# Mutating a nanobody against a polymorphic toxin type 30 domain-containing protein

Target sequence: MTNPHAWADPLGLAPCPSRVEGGGWDVRGRNPLDIVPGDAEMRTLKPDPNGGAQKGVEYKWQDSETGNTVRLRVHDKDGTAPPGSNAANGGIYRLSIGGRYQDEAGNLYHRQVHNPNSPNYNDNAAHATHIPWPTQFPLPY

Starting nanobody, numbered sequentially rather than by an antibody scheme: QVQLVETGGGLVQPGGSLRLSCTASGFRVRLYDMTWYRQAPGKQRELVAVINLLGDDTNYTDSVRGRFTISRDNTKNMVYLQMNSLKPEDTAVYYCNVLGYESWGQGTQVTVSS

Predicted structure:
């Protein structure tokens, strides 16, 4: 098939973001919800009684390429997050595939990058995987 | 590009009914909490109704509760507002939107008068 634009798009949707080597999605400049399949499970997040996030949605599905569980979790500002973090400054999302989180470009990180007791601990990766919600797109909450 | 097109407004006598429709493009309504707002001349836009993304919870401003019903059809990417027992104070331009989003369609005029 040589022409990917041969079909009409009655809803005016953008094409699905590209998968990168390693299995993540490159969502830079895109609505992150564009990767969510039509049959994804959805749930709302309960308000954190300790002053963390008060609104959010989680989308969950099985990745057809790897068989891993994919979770896309979106929530508002987390009042308990460390100062200077993305979550302390506004709404963010996190995207995991088989327990590994990706950054906005689709790079997957070792599952222990958030664990200060691990040799794979990496503050930059922990920061990069808490991705600010792109303000040009509506929030799902 | 997010677009919202509201239709179904018109002139109706008190006690009458109208059904408003909202056709959305550029996004899938299934993934969002959806709303209806209204704005009467010289007044601020006010929230009328909300339906959550799961479809299991709806809420209404007090002045319309029991008379108006919000619903959605995710397969058609549409949202509806059924308005019954209309009153002159319901006269307004009605807008649908994603909850909390600041870009608006043109709306549809509802006029309730004898």
């Amino acid at each position: 098939m040589t022409n990917p634009h041969a079909w009409a798009d009655p809803l005016g949707l953008a094409p699905c973001p590209s998968r990168v080597e390693g299995g993540g999605w490159d969502v830079r400049g895109r609505n992150p919800l564009d990767i969510v399949p039509g049959d994804a499970e959805m749930r709302t997040l309960k308000p954190d009684p300790n002053g963390g996030a008060q609104k959010g949605v989680e989308y969950k599905w099985q990745d057809s390429e790897t068989g891993n569980t994919v979770r896309l979790r979106v929530h508002d500002k987390d009042g308990t997050a460390p100062p200077g973090s993305n979550a302390a400054n506004g709404g963010i999302y996190r995207l995991s595939i088989g327990g590994r989180y990706q950054d906005e470009a689709g790079n997957l990180y070792h599952r222990q990058v958030h664990n200060p007791n691990s040799p794979n601990y990496n503050d930059n990766a922990a920061h990069a995987t808490h991705i600010p919600w792109p303000t040009q797109f509506p929030l799902p909450y | 590009q997010v677009q919202l097109v509201e239709t179904g407004g018109g002139l109706v006598q008190p006690g009458g009914s109208l059904r408003l429709s909202c056709t959305a493009s550029g996004f899938r309504v299934r993934l969002y909490d959806m709303t209806w707002y209204r704005q009467a001349p010289g007044k601020q836009r006010e929230l009328v109704a909300v339906i959550n993304l799961l479809g299991d919870d709806t809420n209404y401003t007090d002045s319309v509760r029991g008379r108006f019903t919000i619903s959605r059809d995710n397969t058609k990417n549409m949202v509806y507002l059924q308005m019954n027992s209309l009153k002159p104070e319901d006269t307004a331009v009605y807008y649908c939107n994603v909850l909390g989003y600041e870009s608006w369609g043109q709306g549809t005029q509802v006029t309730v008068s004898s």

All structures and outcomes here are computed predictions, untested in the lab.

## Step 1: L54→Y + V98→E

The nanobody's L54, in CDR2, rests against target M42, and its V98, in CDR3, against target P138. A note on this pair: predicted binding goes down sharply.

No reliable bound structure emerges. A charge beside nonpolar P138 could be costly, but the bulkier tyrosine may also contribute. The starting design remains the current lead.

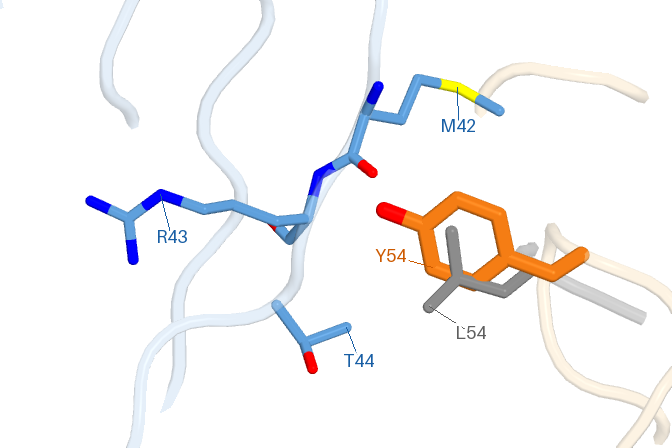
L54→Y overlaid on the earlier pose near target M42, R43 and T44, with the old side chain gray, the new one orange and target residues blue. Each close-up shows one of several predicted models, with close polar atoms joined by dashes; some don't hold up in repeat predictions, and the text doesn't count them.

## Step 2: L31→D

In CDR1, L31 nestles against target L33 and Y59, and its backbone hydrogen-bonds to Y59. It would seem that L31→D leaves predicted affinity far lower.

The variant finds no convincing placement, probably because aspartate would have to shed water to sit on a hydrophobic patch with nothing to balance its charge.

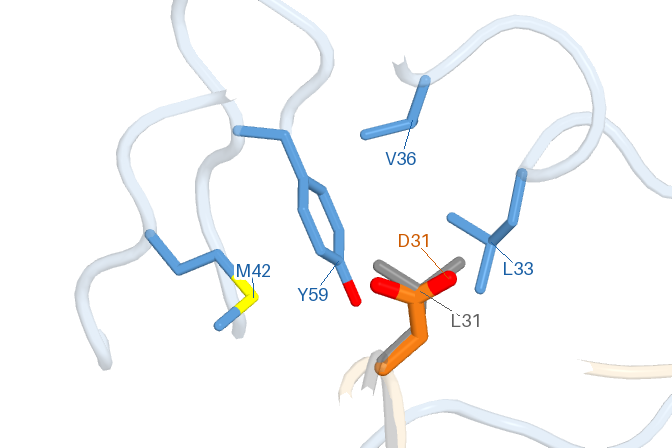
L31→D overlaid on the earlier pose, with target L33, V36, M42 and Y59.

## Step 3: D33→A + L99→R

D33 in CDR1 only grazes target P140, as L99 in CDR3 does target Y141. The double variant shows better predicted binding and becomes the current lead.

A33 forms a backbone-to-backbone hydrogen bond with P140 and leans on Y141, while nanobody L53 reaches target Y59. R99 touches target Y141 and K55, despite sharing the lysine's charge. A small, neutral alanine may let the backbones meet, though neither mutation is tested alone.

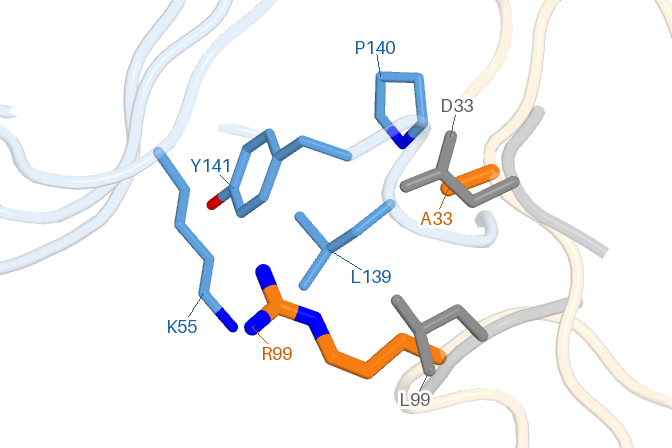
D33→A and L99→R beside target K55, L139, P140 and Y141.

## Step 4: N52→L

N52 in CDR2 just brushes target T44. The thing to know about N52→L is that it greatly weakens the modelled interaction.

Leucine makes no lasting contact, and nanobody L53 loses target Y59. New contacts elsewhere, including hydrogen bonds to the backbone of target Q136 and P138, make so large a drop hard to explain.

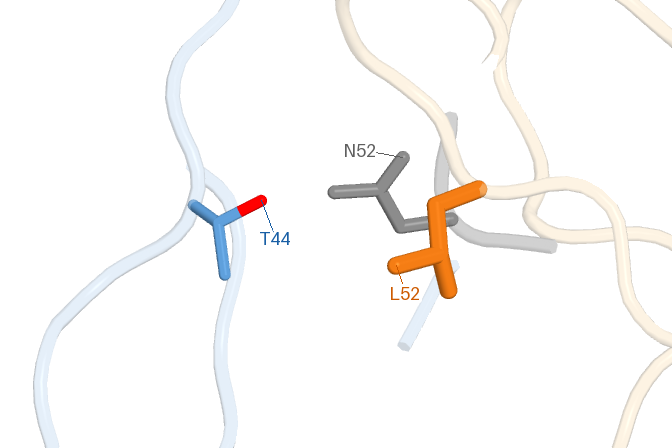
N52→L beside target T44.

## Step 5: N52→R

The same asparagine, still skimming target T44 in the current lead, becomes arginine. A note on N52→R: predicted binding falls steeply.

Arginine finds no steady partner. Nanobody A33 loses its backbone bond to target P140, and nanobody L53 leaves target Y59, suggesting that the long, charged side chain unsettles nearby contacts.

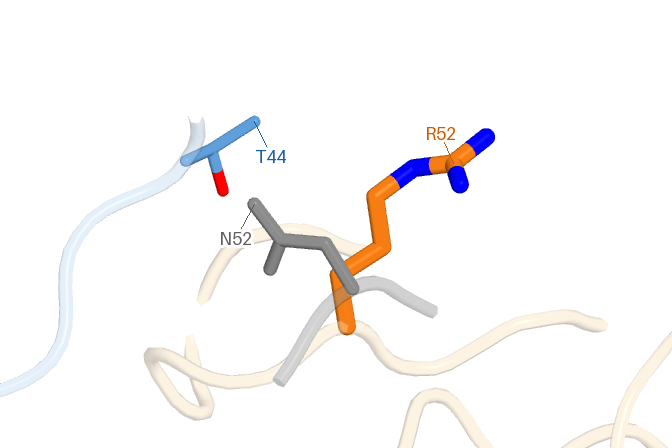
N52→R beside target T44.

## Step 6: L53→P + V98→I + E102→D

L53 in CDR2 lies against target M42, V57 and Y59. In CDR3, V98 touches target P138 and E102 has no stable contact. It would seem that these mutations leave predicted affinity higher, and all three join the current lead.

P53 keeps only V57, I98 stays on P138, and D102 remains unengaged. Nanobody N52 now hydrogen-bonds to target T44, and nanobody L54 meets target R43. Proline may stiffen CDR2 into a useful shape, but its share of the gain is unknown.

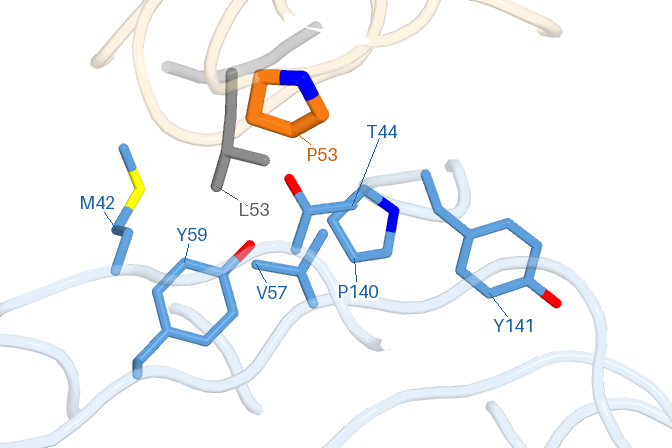
L53→P among target M42, T44, V57, Y59, P140 and Y141.

## Step 7: Y32→L + N52→D + Y101→F

Y32 in CDR1 hydrogen-bonds to target N31 and touches target L33 and P140. Nanobody N52 bonds to target T44, and Y101 in CDR3 rests on target P138. The thing to know about this trio is that it severely weakens the predicted interaction.

No dependable pose remains. Each mutation removes a side-chain hydrogen-bond donor, and position 32 also loses its ring, so several causes are plausible.

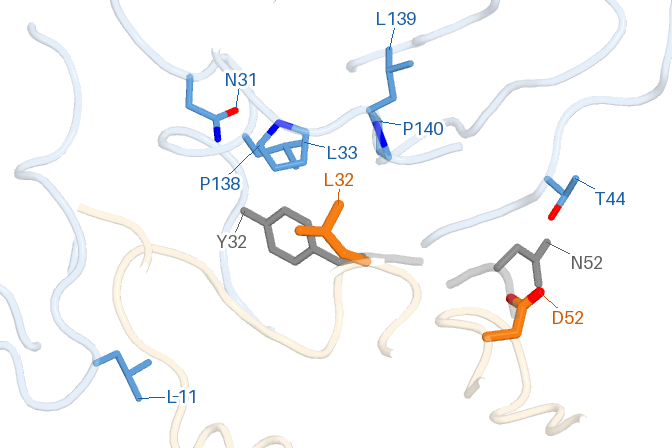
Y32→L and N52→D with target residues including N31, L33, T44 and P140.

## Step 8: V29→S

V29 sits in CDR1 without consistently touching the target. A note on V29→S: predicted binding goes up, making this the current lead.

Serine makes no steady contact either, but nanobody V2 and Y101 now touch target D9, with Y101 also hydrogen-bonding to it. The benefit is presumably indirect, perhaps through a change in how CDR1 settles.

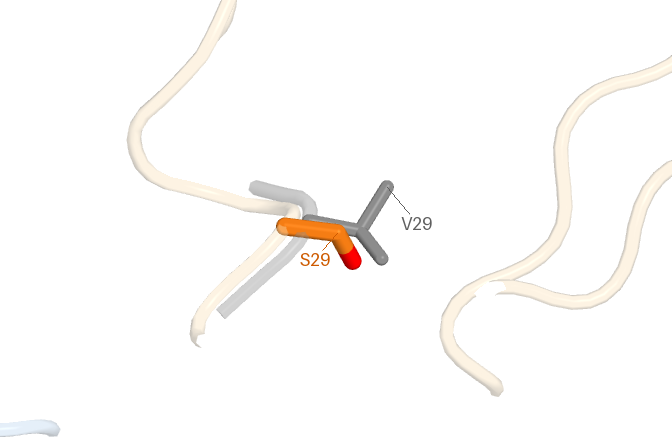
V29→S, with no target residue near enough to draw.

## Step 9: R30→K + N52→Y

R30 in CDR1 hydrogen-bonds to the backbone of target G38 and A40, while nanobody N52 bonds to target T44. It would seem that the pair leaves predicted affinity lower.

Lysine keeps only the G38 bond, plausibly because it lacks arginine's forked tip. Tyrosine presses on target T44 and Y141 without the hydrogen bond. Either loss could outweigh the added packing.

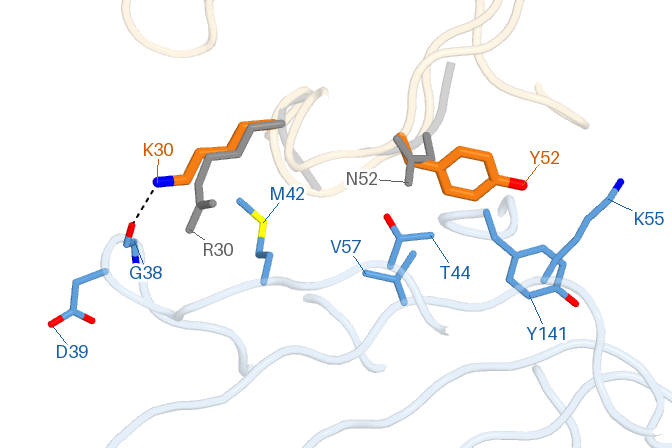
R30→K and N52→Y with target residues including G38, T44 and Y141.

## Step 10: Y32→R + P53→S + L54→F

Nanobody Y32 contacts target L11, N31, L33 and P140. In CDR2, P53 touches target M42, and L54 spans target M42, R43 and T44. The triple variant shows much poorer predicted binding.

The nanobody docks differently, with its R32 at target E65, its S53 at target T66 and N68, and its F54 around target I97 and L108. Changing these anchors together probably spoils the fit to the original site.

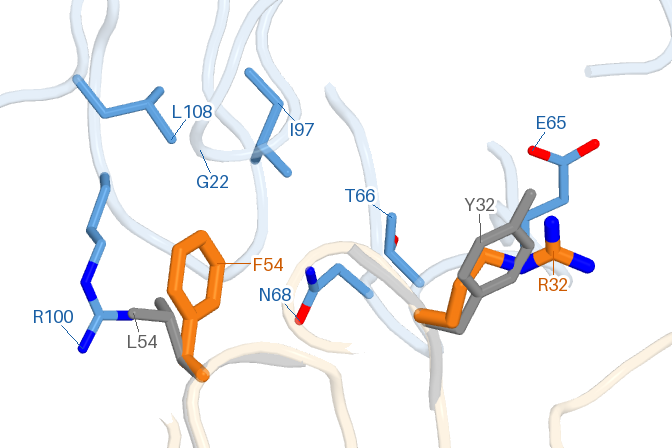
L54→F and Y32→R, with the old binder overlaid on the new pose near target E65, T66, N68 and I97.

## Step 11: L31→R

Nanobody L31 now sits among target L33, V36 and Y59. The thing to know about L31→R is that it strongly weakens the computed interaction.

Arginine hydrogen-bonds to the backbone of target V36 and P37 but gives up L33, and nanobody R30 loses its bond to target A40. Taken with aspartate's result, this suggests the patch tolerates neither charge.

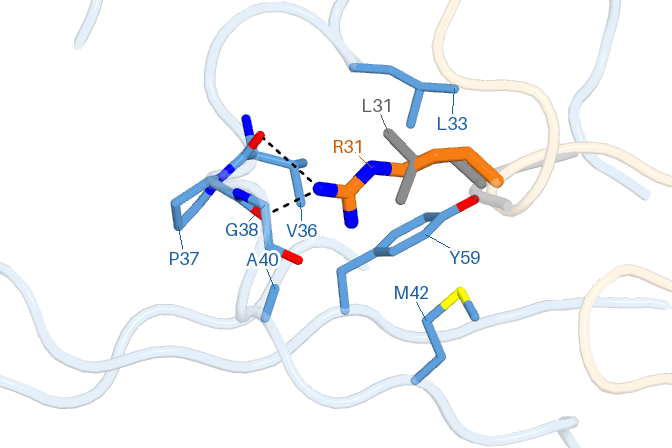
L31→R with target residues including L33, V36, P37 and Y59.

## Step 12: F27→V + Y32→F + Y101→S

F27 in CDR1 touches target L11. So do nanobody Y32 and Y101, which also hydrogen-bond to target N31 and D9, respectively. A note on this combination: predicted binding goes down.

All three positions leave L11, and both hydrogen bonds vanish. V27 shifts to target G38, F32 touches target P10 and L33, and S101 disengages. Lost packing and lost hydrogen bonds may both matter.

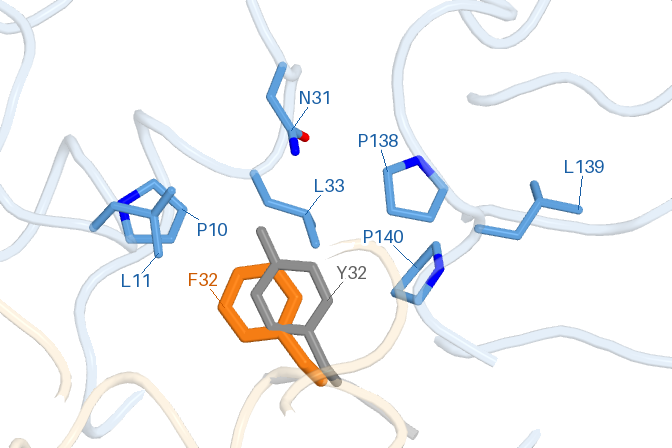
Y32→F with target residues including P10, L11, N31 and L33.

## Step 13: L31→Y + Y101→W

Nanobody L31 contacts target L33, V36 and Y59, while nanobody Y101 covers target D9, P10, L11 and P138. It would seem that enlarging both leaves modelled affinity lower.

Y31 gains hydrogen bonds to the backbone of target P37, G38 and A40 but leaves L33. W101 retains only L11. The new bonds apparently cannot repay the losses, though either mutation could be responsible.

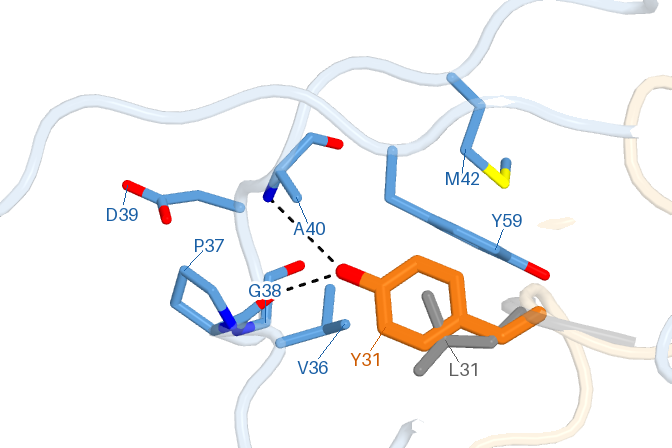
L31→Y with target residues including V36, P37, G38, A40 and Y59.

## Step 14: N52→F

Nanobody N52 hydrogen-bonds to target T44 in the current lead. The N52→F variant shows poorer predicted binding.

The ring lies against target T44, V57 and Y141 but cannot make that bond. Nanobody R30 also loses target A40, and nanobody L54 loses target M42. A compact polar side chain seems more useful here than extra hydrophobic surface.

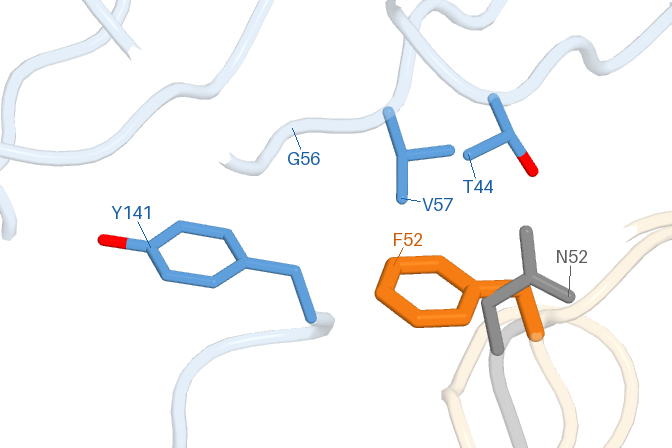
N52→F beside target T44, G56, V57 and Y141.

## Step 15: G26→D + Y32→F + I98→T

G26 in CDR1 skims target L11, G12 and L13. Nanobody Y32 contacts target L11, N31, L33 and P140, and nanobody I98 bridges target L11 and P138. The thing to know about this set is that it weakens the predicted interaction.

D26 makes only glancing contact, F32 keeps just L33, and T98 has no steady partner. As in step 12, thinner packing around L11 and the missing N31 bond are plausible causes.

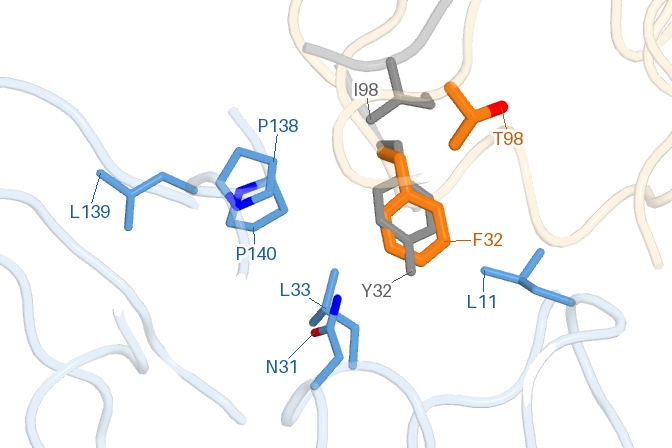
Y32→F and I98→T with target residues including L11, N31, L33 and P138.

## The resulting design

The best design is the one from step 8, carrying V29→S + D33→A + L53→P + V98→I + L99→R + E102→D. It is predicted to bind far better than the start, with a confidently modelled interface.

Final sequence: QVQLVETGGGLVQPGGSLRLSCTASGFRSRLYAMTWYRQAPGKQRELVAVINPLGDDTNYTDSVRGRFTISRDNTKNMVYLQMNSLKPEDTAVYYCNIRGYDSWGQGTQVTVSS

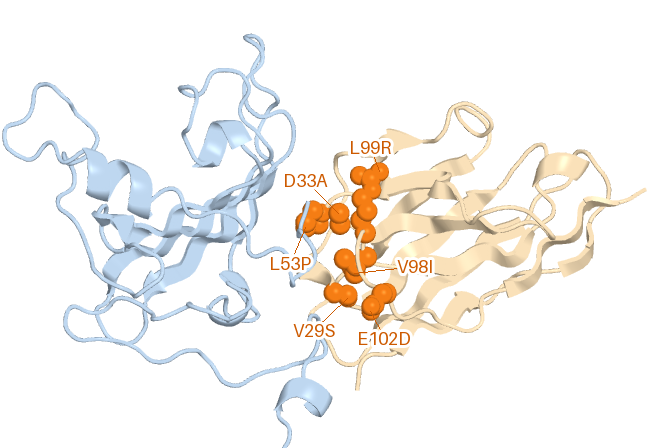
The final complex, with the target pale blue, the nanobody pale orange and the changed side chains as orange spheres.

## What this target wants

In CDR1, the predictions favor leucine at 31 against target L33, V36 and Y59, and tyrosine at 32, which combines packing with a hydrogen bond to target N31. Arginines at 28 and 30 grip the target's backbone, and a small alanine at 33 lies backbone to backbone with target P140. Serine at 29 appears to help indirectly.

In CDR2, they favor asparagine at 52 bonding to target T44, with nonpolar P53 and L54 over target M42. Nanobody D56 also bonds to T44, and nanobody D57 forms a salt bridge with target K55. In CDR3, I98 and Y101 cover target L11 and P138, with the tyrosine also bonding to target D9.

The predictions argue against charge at nanobody position 31 and larger side chains at 52, even when these add contacts. Replacing Y32 or Y101 also looks unfavorable, although that evidence comes only from combined mutations.